The target is a bacterial response regulator.

Target sequence: MANLLVIDDEESIRFSFSKFLTAEGHKVLTAKDYREALTRMDEAEFELILADIFLGDGWGIDILREVMRRNLKTRVIIMTAYPSAETLQDSFRMHAVDYLVKPLKQDGLIHSVNKALQI

Starting nanobody, numbered sequentially along the chain: QVQLQESGGGLVQAGGSLRLSCAVSGSTVTIYMMGWYRQAPGKQREFVASIIFFGKTFYRDSVKGRFTISRDNAKNTVYLQMNSLKPEDTAVYYCNAKTSSGSGGGELYDYWGQGTQVTVSS

In silico complex, binder last:
């Protein structure tokens, strides 16, 4: 059981990922954009954050900077429908634990989360 | 080095329209997202709208349906069409560009323009 945050601008992604991960026994909160993600991080601690790379009002990679700035142990998975070598390199340089290409199937999502949580 | 220049601000009556432009120069690096932020006196800078390099757009809820962000790739310019303007839209509007690091260093960069004033009178 872990506290998870899912950050994605698409309601369908937030709903489906929350449903899948709650069914695995996790406690899941969601955020639709960068500002809301910061509010969630102010209010709770998370073992893992899944962040879409393009959030409109910010980069999902800026979540990695915020974790580092706050000196948190939180792990971050970056996900995107628009992969590139540059953003992959940037994500891992900023200590993302994984970089996932959307769309994700339920099994693929659960596998990546278990790997990031080391379970 | 990315340089951003805003234009198109000014004074307009409530209900009016303005079109902001942000011209991009000085770089061959990929610009992954461009957007507009605004800051009124005594307030924090807030997101207004953005567009990613494949064309998806994002809007602050309070401007949805009134503002439209668009891009002209041939001119390397991003526009913000602002319709049905309200006094609460009064602010300095800043253009933002988000890139990868310039030298393959992997750092993300935010570039900002100097800002253009928009004043909406009642």
């Amino acid at each position: 059981m872990a506290n998870l945050l899912v950050i994605d601008d698409e309601e369908s992604i937030r709903f489906s990922f929350s449903k899948f991960l709650t069914a695995e026994g996790h406690k899941v909160l969601t955020a639709k954009d960068y500002r809301e993600a910061l509010t969630r991080m102010d209010e709770a601690e998370f073992e893992l954050i899944l962040a879409d790379i393009f959030l409109g009002d910010g980069w999902g990679i800026d979540i990695l900077r915020e974790v580092m700035r706050r000196n948190l142990k939180t792990r971050v998975i970056i996900m995107t429908a628009y992969p590139s070598a540059e953003t992959l390199q940037d994500s891992f340089r900023m200590h993302a634990v994984d970089y996932l290409v959307k769309p994700l199937k339920q099994d693929g999502l659960i596998h990546s989360v278990n790997k990031a949580l080391q379970i | 080095q990315v340089q951003l220049q805003e234009s198109g601000g000014g004074l307009v009556q409530a209900g009016g329209s303005l079109r902001l432009s942000c011209a991009v120069s000085g770089s061959t690096v990929t610009i992954y997202m461009m957007g507009w932020y605004r800051q009124a006196p005594g307030k924090q800078r807030e997101f207004v709208a953005s567009i990613i390099f494949f064309g998806k757009t994002f809007y602050r809820d309070s401007v949805k349906g009134r503002f439209t962000i668009s891009r002209d790739n041939a001119k390397n310019t991003v526009y913000l069409q602002m319709n049905s303007l309200k006094p609460e839209d009064t602010a300095v509007y800043y253009c933002n560009a988000k890139t990868s690091s310039g030298s393959g260093g992997g750092e993300l960069y935010d570039y900002w323009g100097q800002g253009t004033q928009v004043t909406v009178s009642s």

All structures and changes in binding described here are computed predictions, not measurements.

## Positions 53 and 98

What happens when the starting nanobody receives F53→I in CDR2 and K98→F in CDR3? The variant ranks far lower, and the model cannot place it on the target with confidence. Binder F53 had rested against target F54, and binder K98 against target G58 and W59. The pair removes a ring from one site and a positive charge from the other, and either loss could be responsible. The starting nanobody remains the working design.

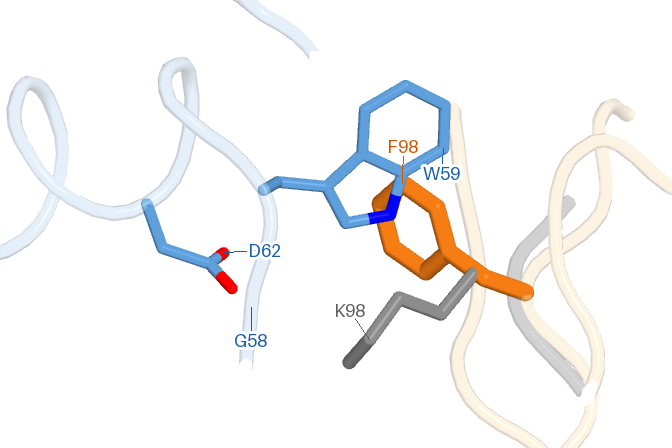
K98→F is laid onto the earlier pose near target G58, W59 and D62, with the old side chain gray, the new one orange and target residues blue. Only one of the repeated predictions is pictured each time, with dashes for its possible hydrogen bonds; the description keeps to bonds found in a majority of the models.

## Positions 30 and 58

How does T30→N in CDR1 fare alongside F58→K in CDR2? The pair is predicted to be severely damaging, with no reliable binding pose, and is dropped. Binder T30 only grazed target E86, whereas binder F58 lay against target D9, L55 and G56. Lysine might seem a good partner for D9, but it gives up the ring's flat surface. That makes F58→K the likelier cause, though it is not tested alone.

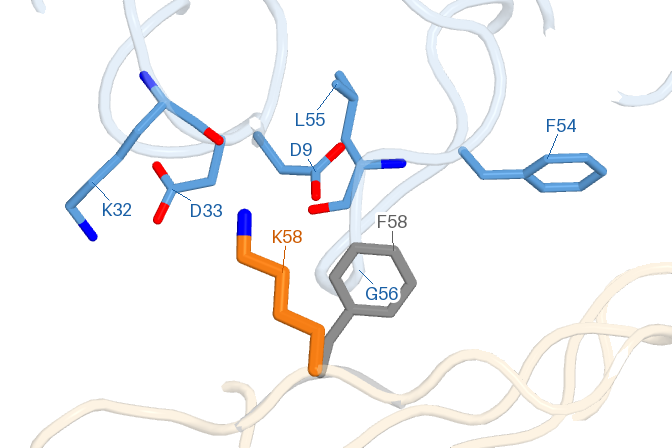
F58→K is laid onto the earlier pose near target D9, F54, L55 and G56.

## Positions 54 and 98

What follows from F54→L in CDR2 together with K98→Y? By the model, this variant is much less likely to bind. Its placement is uncertain, and neither replacement is kept. The binder's F54 had packed against target Y82, and K98 against target G58 and W59. A rigid ring may fit poorly where the flexible lysine lay, but the two effects cannot be separated.

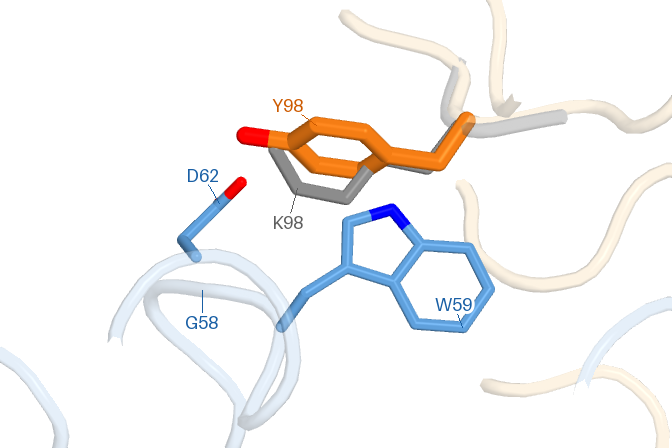
K98→Y is laid onto the earlier pose beside target G58, W59 and D62.

## Position 100

What does S100→Y in CDR3 do on its own? It is predicted to be strongly deleterious and is discarded. The serine sat against target E86 and made a hydrogen bond to target D90, while the variant has no dependable pose. Tyrosine also has a hydroxyl, but holds it much farther from the backbone, so its bulk probably does not fit against this helix.

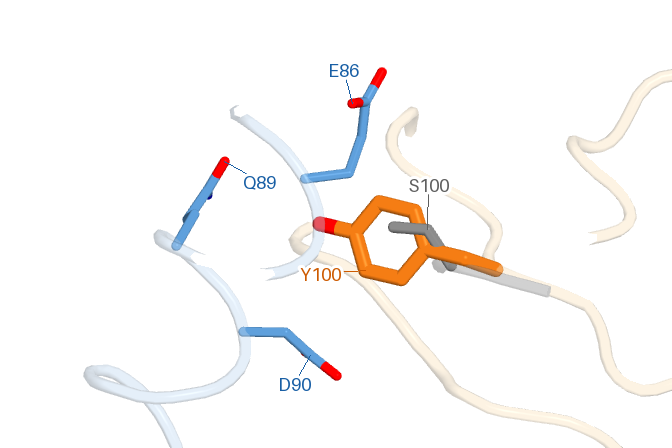
S100→Y is shown with target E86, Q89 and D90.

## Positions 29 and 108

Where do V29→F in CDR1 and L108→P in CDR3 leave the design? The variant ranks higher and becomes the working design. Position 29 has no steady target contact before or after. Binder L108 had packed on target I61 and D90, with a backbone hydrogen bond to target R65, yet the proline makes no consistent contact in this prediction.

A close approach between binder R60 and target R35, both positive, also disappears. Relief of that repulsion or a stiffer CDR3 might help, but the contacts do not settle the cause, and neither replacement can take sole credit.

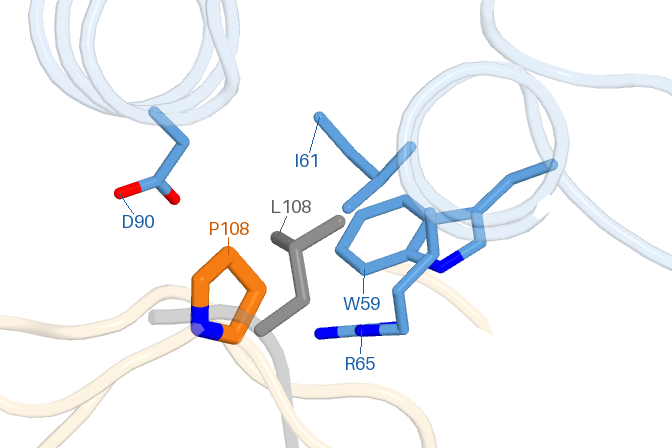
L108→P is shown with target W59, I61, R65 and D90.

## Position 32

What is the effect of Y32→E in CDR1? It is predicted to be beneficial, and it joins the working design. The tyrosine packed on target F54, E86 and T87 and made hydrogen bonds to S84 and E86. Glutamate gives up those bonds and lies against target F54, W59 and T87, while binder K56 gains contact with target Y82.

A slimmer side chain may let the neighboring loops settle better. Still, the gain is hard to read from the contacts, since an acid replaces a residue that bonded to acidic E86.

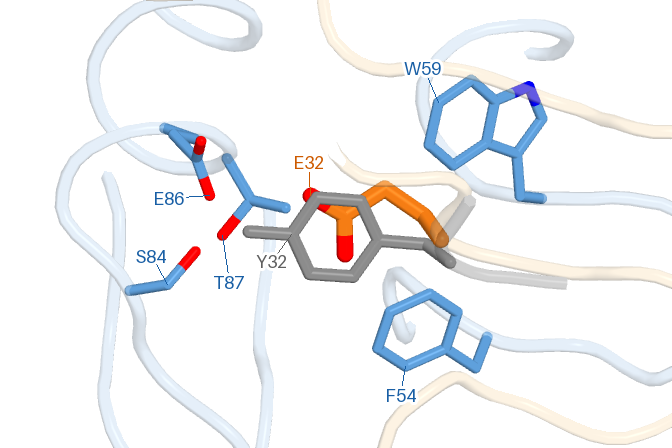
Y32→E is shown among target F54, W59, S84, E86 and T87.

## Position 98

How does the working design respond to K98→H alone? It ranks far lower, so lysine stays. In the working design, K98 packs on target W59 and forms a salt bridge with target D62. Histidine keeps the packing but loses the bridge. Elsewhere, binder M33 loses contact with target G56, and binder P108 with target I61.

Histidine is shorter and mostly uncharged at neutral pH. This position therefore seems to need both reach and positive charge, which would also fit the results with phenylalanine and tyrosine.

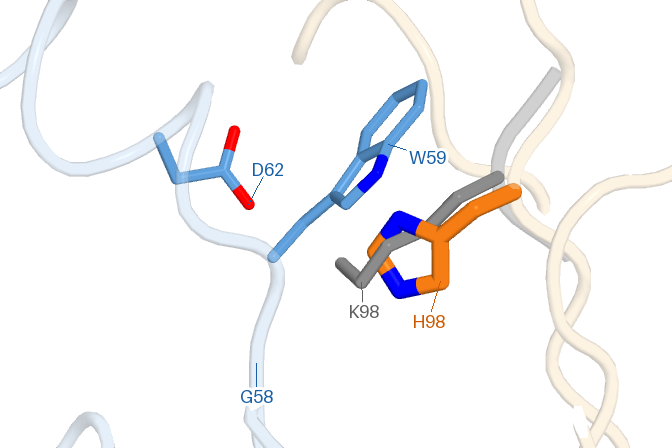
K98→H is shown with target G58, W59 and D62.

## Position 108

What comes of P108→N? The model makes this variant less likely to bind, and proline is retained. As modelled for this comparison, P108 does engage the target, packing on W59, I61, D90 and M94 with a backbone hydrogen bond to R65. Asparagine holds none of these contacts.

Binder Y109 moves against target W59, I61 and R65 instead, while binder S101 loses its hydrogen bonds to target D90 and binder M33 leaves target G56. A polar side chain probably suits this largely nonpolar patch poorly, and the loop rearranges.

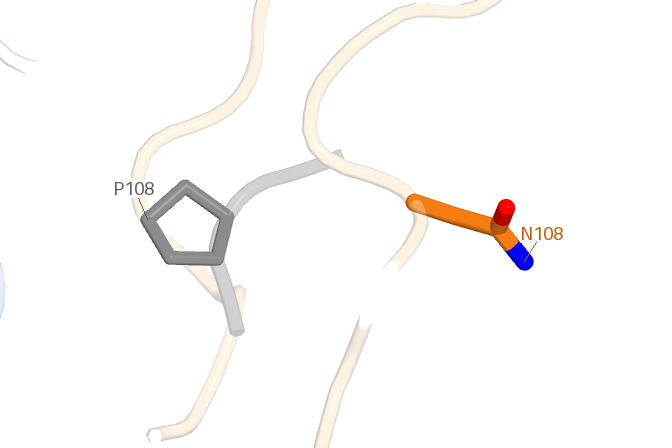
P108→N is shown with the old binder laid onto the new pose and no target residue close enough to draw.

## Positions 33 and 104's neighbor, 105

What results from M33→T in CDR1 combined with G105→K in CDR3? A large predicted loss follows, and both are set aside. Binder M33 had reached target F54, G56 and W59, but the shorter threonine only brushes F54. Binder G105 lightly touched target R93, whereas lysine finds no steady partner, and binder G102 loses its backbone hydrogen bond to R93. Lost nonpolar packing and a positive charge introduced near arginine are both plausible causes.

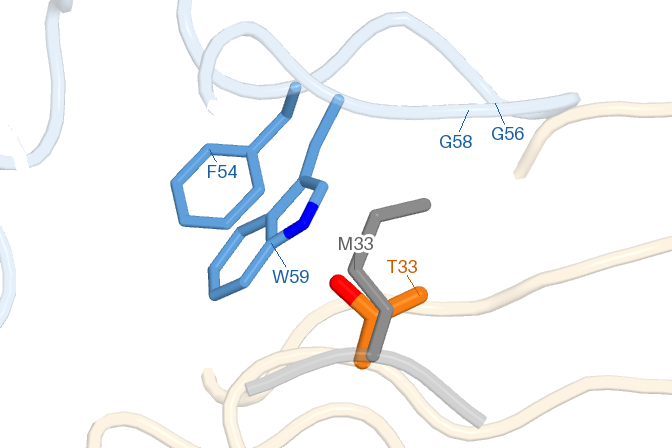
M33→T is shown with target F54, G56, G58 and W59.

## Positions 50 and 104

How do S50→L in CDR2 and G104→Y in CDR3 perform together? They are predicted to be highly damaging, leaving no trustworthy pose, and the working design is unchanged. Binder S50 made a hydrogen bond to the backbone of target G56, which leucine's side chain cannot do. Binder G104 had only a glancing contact with target R93. Both replacements add bulk, so crowding at either site could contribute.

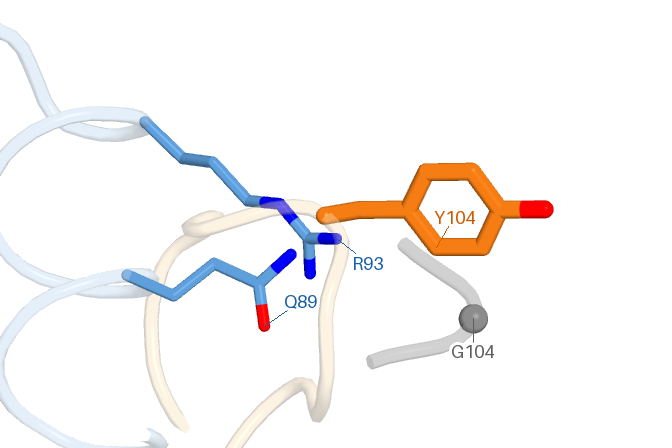
G104→Y is laid onto the earlier pose near target Q89 and R93.

## Positions 54 and 109

What about the binder's F54→Q paired with Y109→F in CDR3? This combination is predicted to be advantageous, and both are carried forward. Glutamine packs on target Y82 as phenylalanine did, so that contact does not require a ring. Binder Y109 just reached target R65, and F109 has no lasting contact. With so little change at the interface, the gain is unexplained and cannot be assigned to either replacement.

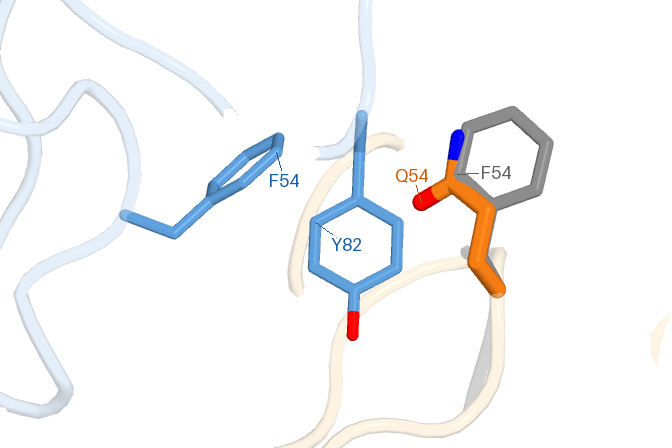
The binder's F54→Q is shown with target F54 and Y82.

## Positions 32 and 52

How does E32→L fare with I52→V in CDR2? The variant ranks far below the working design and is not kept. Leucine touches the same target residues as glutamate: F54, W59 and T87. Valine, one carbon smaller than isoleucine, keeps target F54 but no longer reaches Y82. Binder P108 gains contact with target M94. The lost Y82 packing may matter, but so may the removal of glutamate's charge.

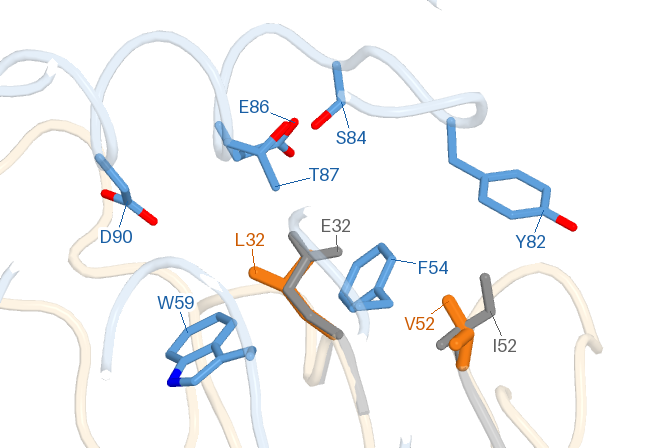
E32→L and I52→V are shown with target F54, W59, Y82 and the nearby S84, E86 and T87.

## Positions 58 and 103

What changes with F58→Y and, in CDR3, S103→G? The pair is predicted to be neutral, so the working design stays as it is. Tyrosine preserves the packing on target D9, F54, L55 and G56 and adds a hydrogen bond to the backbone of F54. Position 103 stays at the fringe, brushing target Q89 as serine and also R93 as glycine. Set beside the lysine variant, this suggests that the ring is what counts at 58.

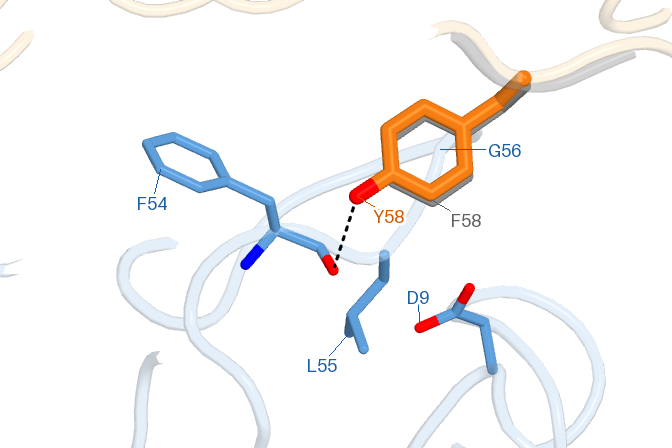
F58→Y is shown with target D9, F54, L55 and G56.

## Positions 33 and 108

What happens with M33→S and P108→D? Predicted binding falls sharply, and neither is adopted. Serine loses methionine's packing on target F54 and G56. Aspartate loses proline's packing on target W59, I61 and D90 and its backbone bond to R65, while binder F109 shifts onto I61, R65 and D90. Binder K56 also leaves target Y82, and binder S101 loses its hydrogen bond to target R93. As in the threonine and asparagine variants, small polar residues seem to be poor substitutes at these sites.

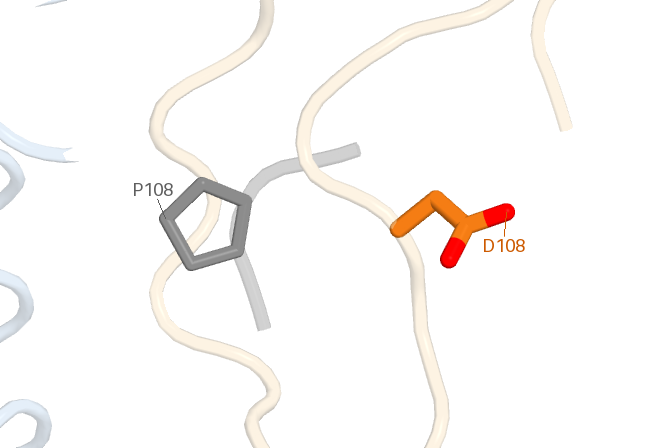
P108→D is shown with the old binder laid onto the new pose and no target residue near enough to draw.

## Positions 98 and 103

What is the outcome of K98→T with S103→M? By the model, the variant is far less likely to bind and has no well-defined pose, so it is dropped. Binder K98 had packed on target G58 and W59 and paired with D62, while binder S103 hardly touched target Q89. Threonine lacks lysine's length and charge, making it the likelier cause, although methionine may contribute.

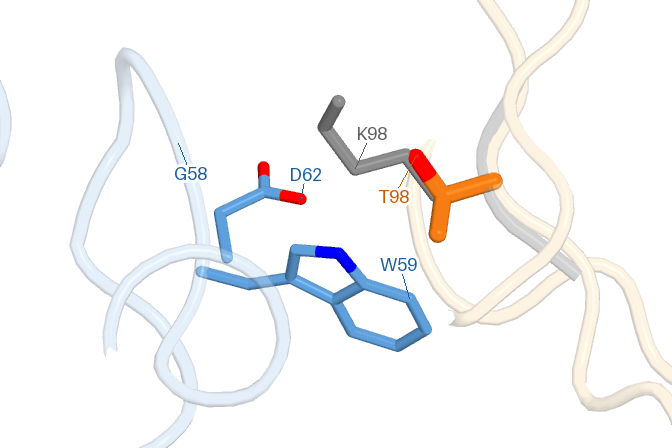
K98→T is laid onto the earlier pose near target G58, W59 and D62.

## What the target asks of a binder

The best design overall carries V29→F, Y32→E, F54→Q, L108→P and Y109→F. It ranks far higher than the start, and its interface is confidently predicted.

Final sequence: QVQLQESGGGLVQAGGSLRLSCAVSGSTFTIEMMGWYRQAPGKQREFVASIIFQGKTFYRDSVKGRFTISRDNAKNTVYLQMNSLKPEDTAVYYCNAKTSSGSGGGEPFDYWGQGTQVTVSS

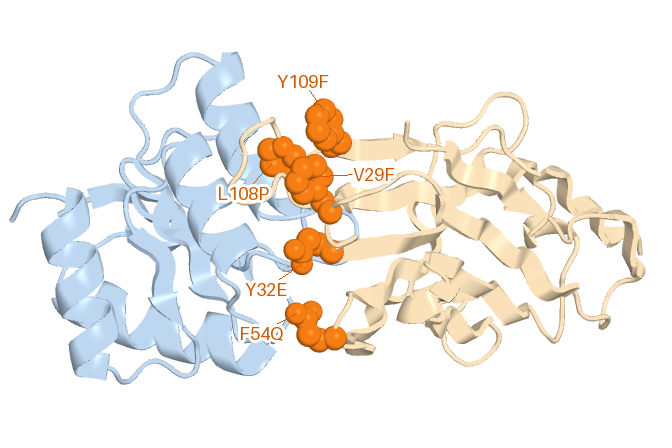
The final complex shows the target in pale blue and the binder in pale orange, with side chains that differ from the start as orange spheres.

The predictions favor close packing over the target loop from F54 to W59. On the binder, this means a long nonpolar methionine at 33, isoleucine at 52 reaching target F54 and Y82, and an aromatic ring at 58. Binder F47 adds packing, while Y37 and S50 make hydrogen bonds to the loop's backbone. Glutamate is favored over tyrosine at 32, and glutamine is accommodated at 54.

Around this center, the favored design matches the target's charges. Binder K98 lies across target W59 and pairs with D62, and every variant replacing it ranks far lower. Binder K56 pairs with target D9 and E10, and binder E107 with target R65, though neither position was varied. Along the target helices, binder P108 covers I61 and D90, and binder S101 bonds to D90 and R93.

The predictions argue against histidine at 98, tyrosine at 100 and asparagine at 108, each tested alone. Paired replacements also suggest avoiding other uncharged residues at 98, aspartate at 108, shorter side chains at 33 and 52, lysine at 58, and added bulk at 50 or in the glycine-rich tip of CDR3.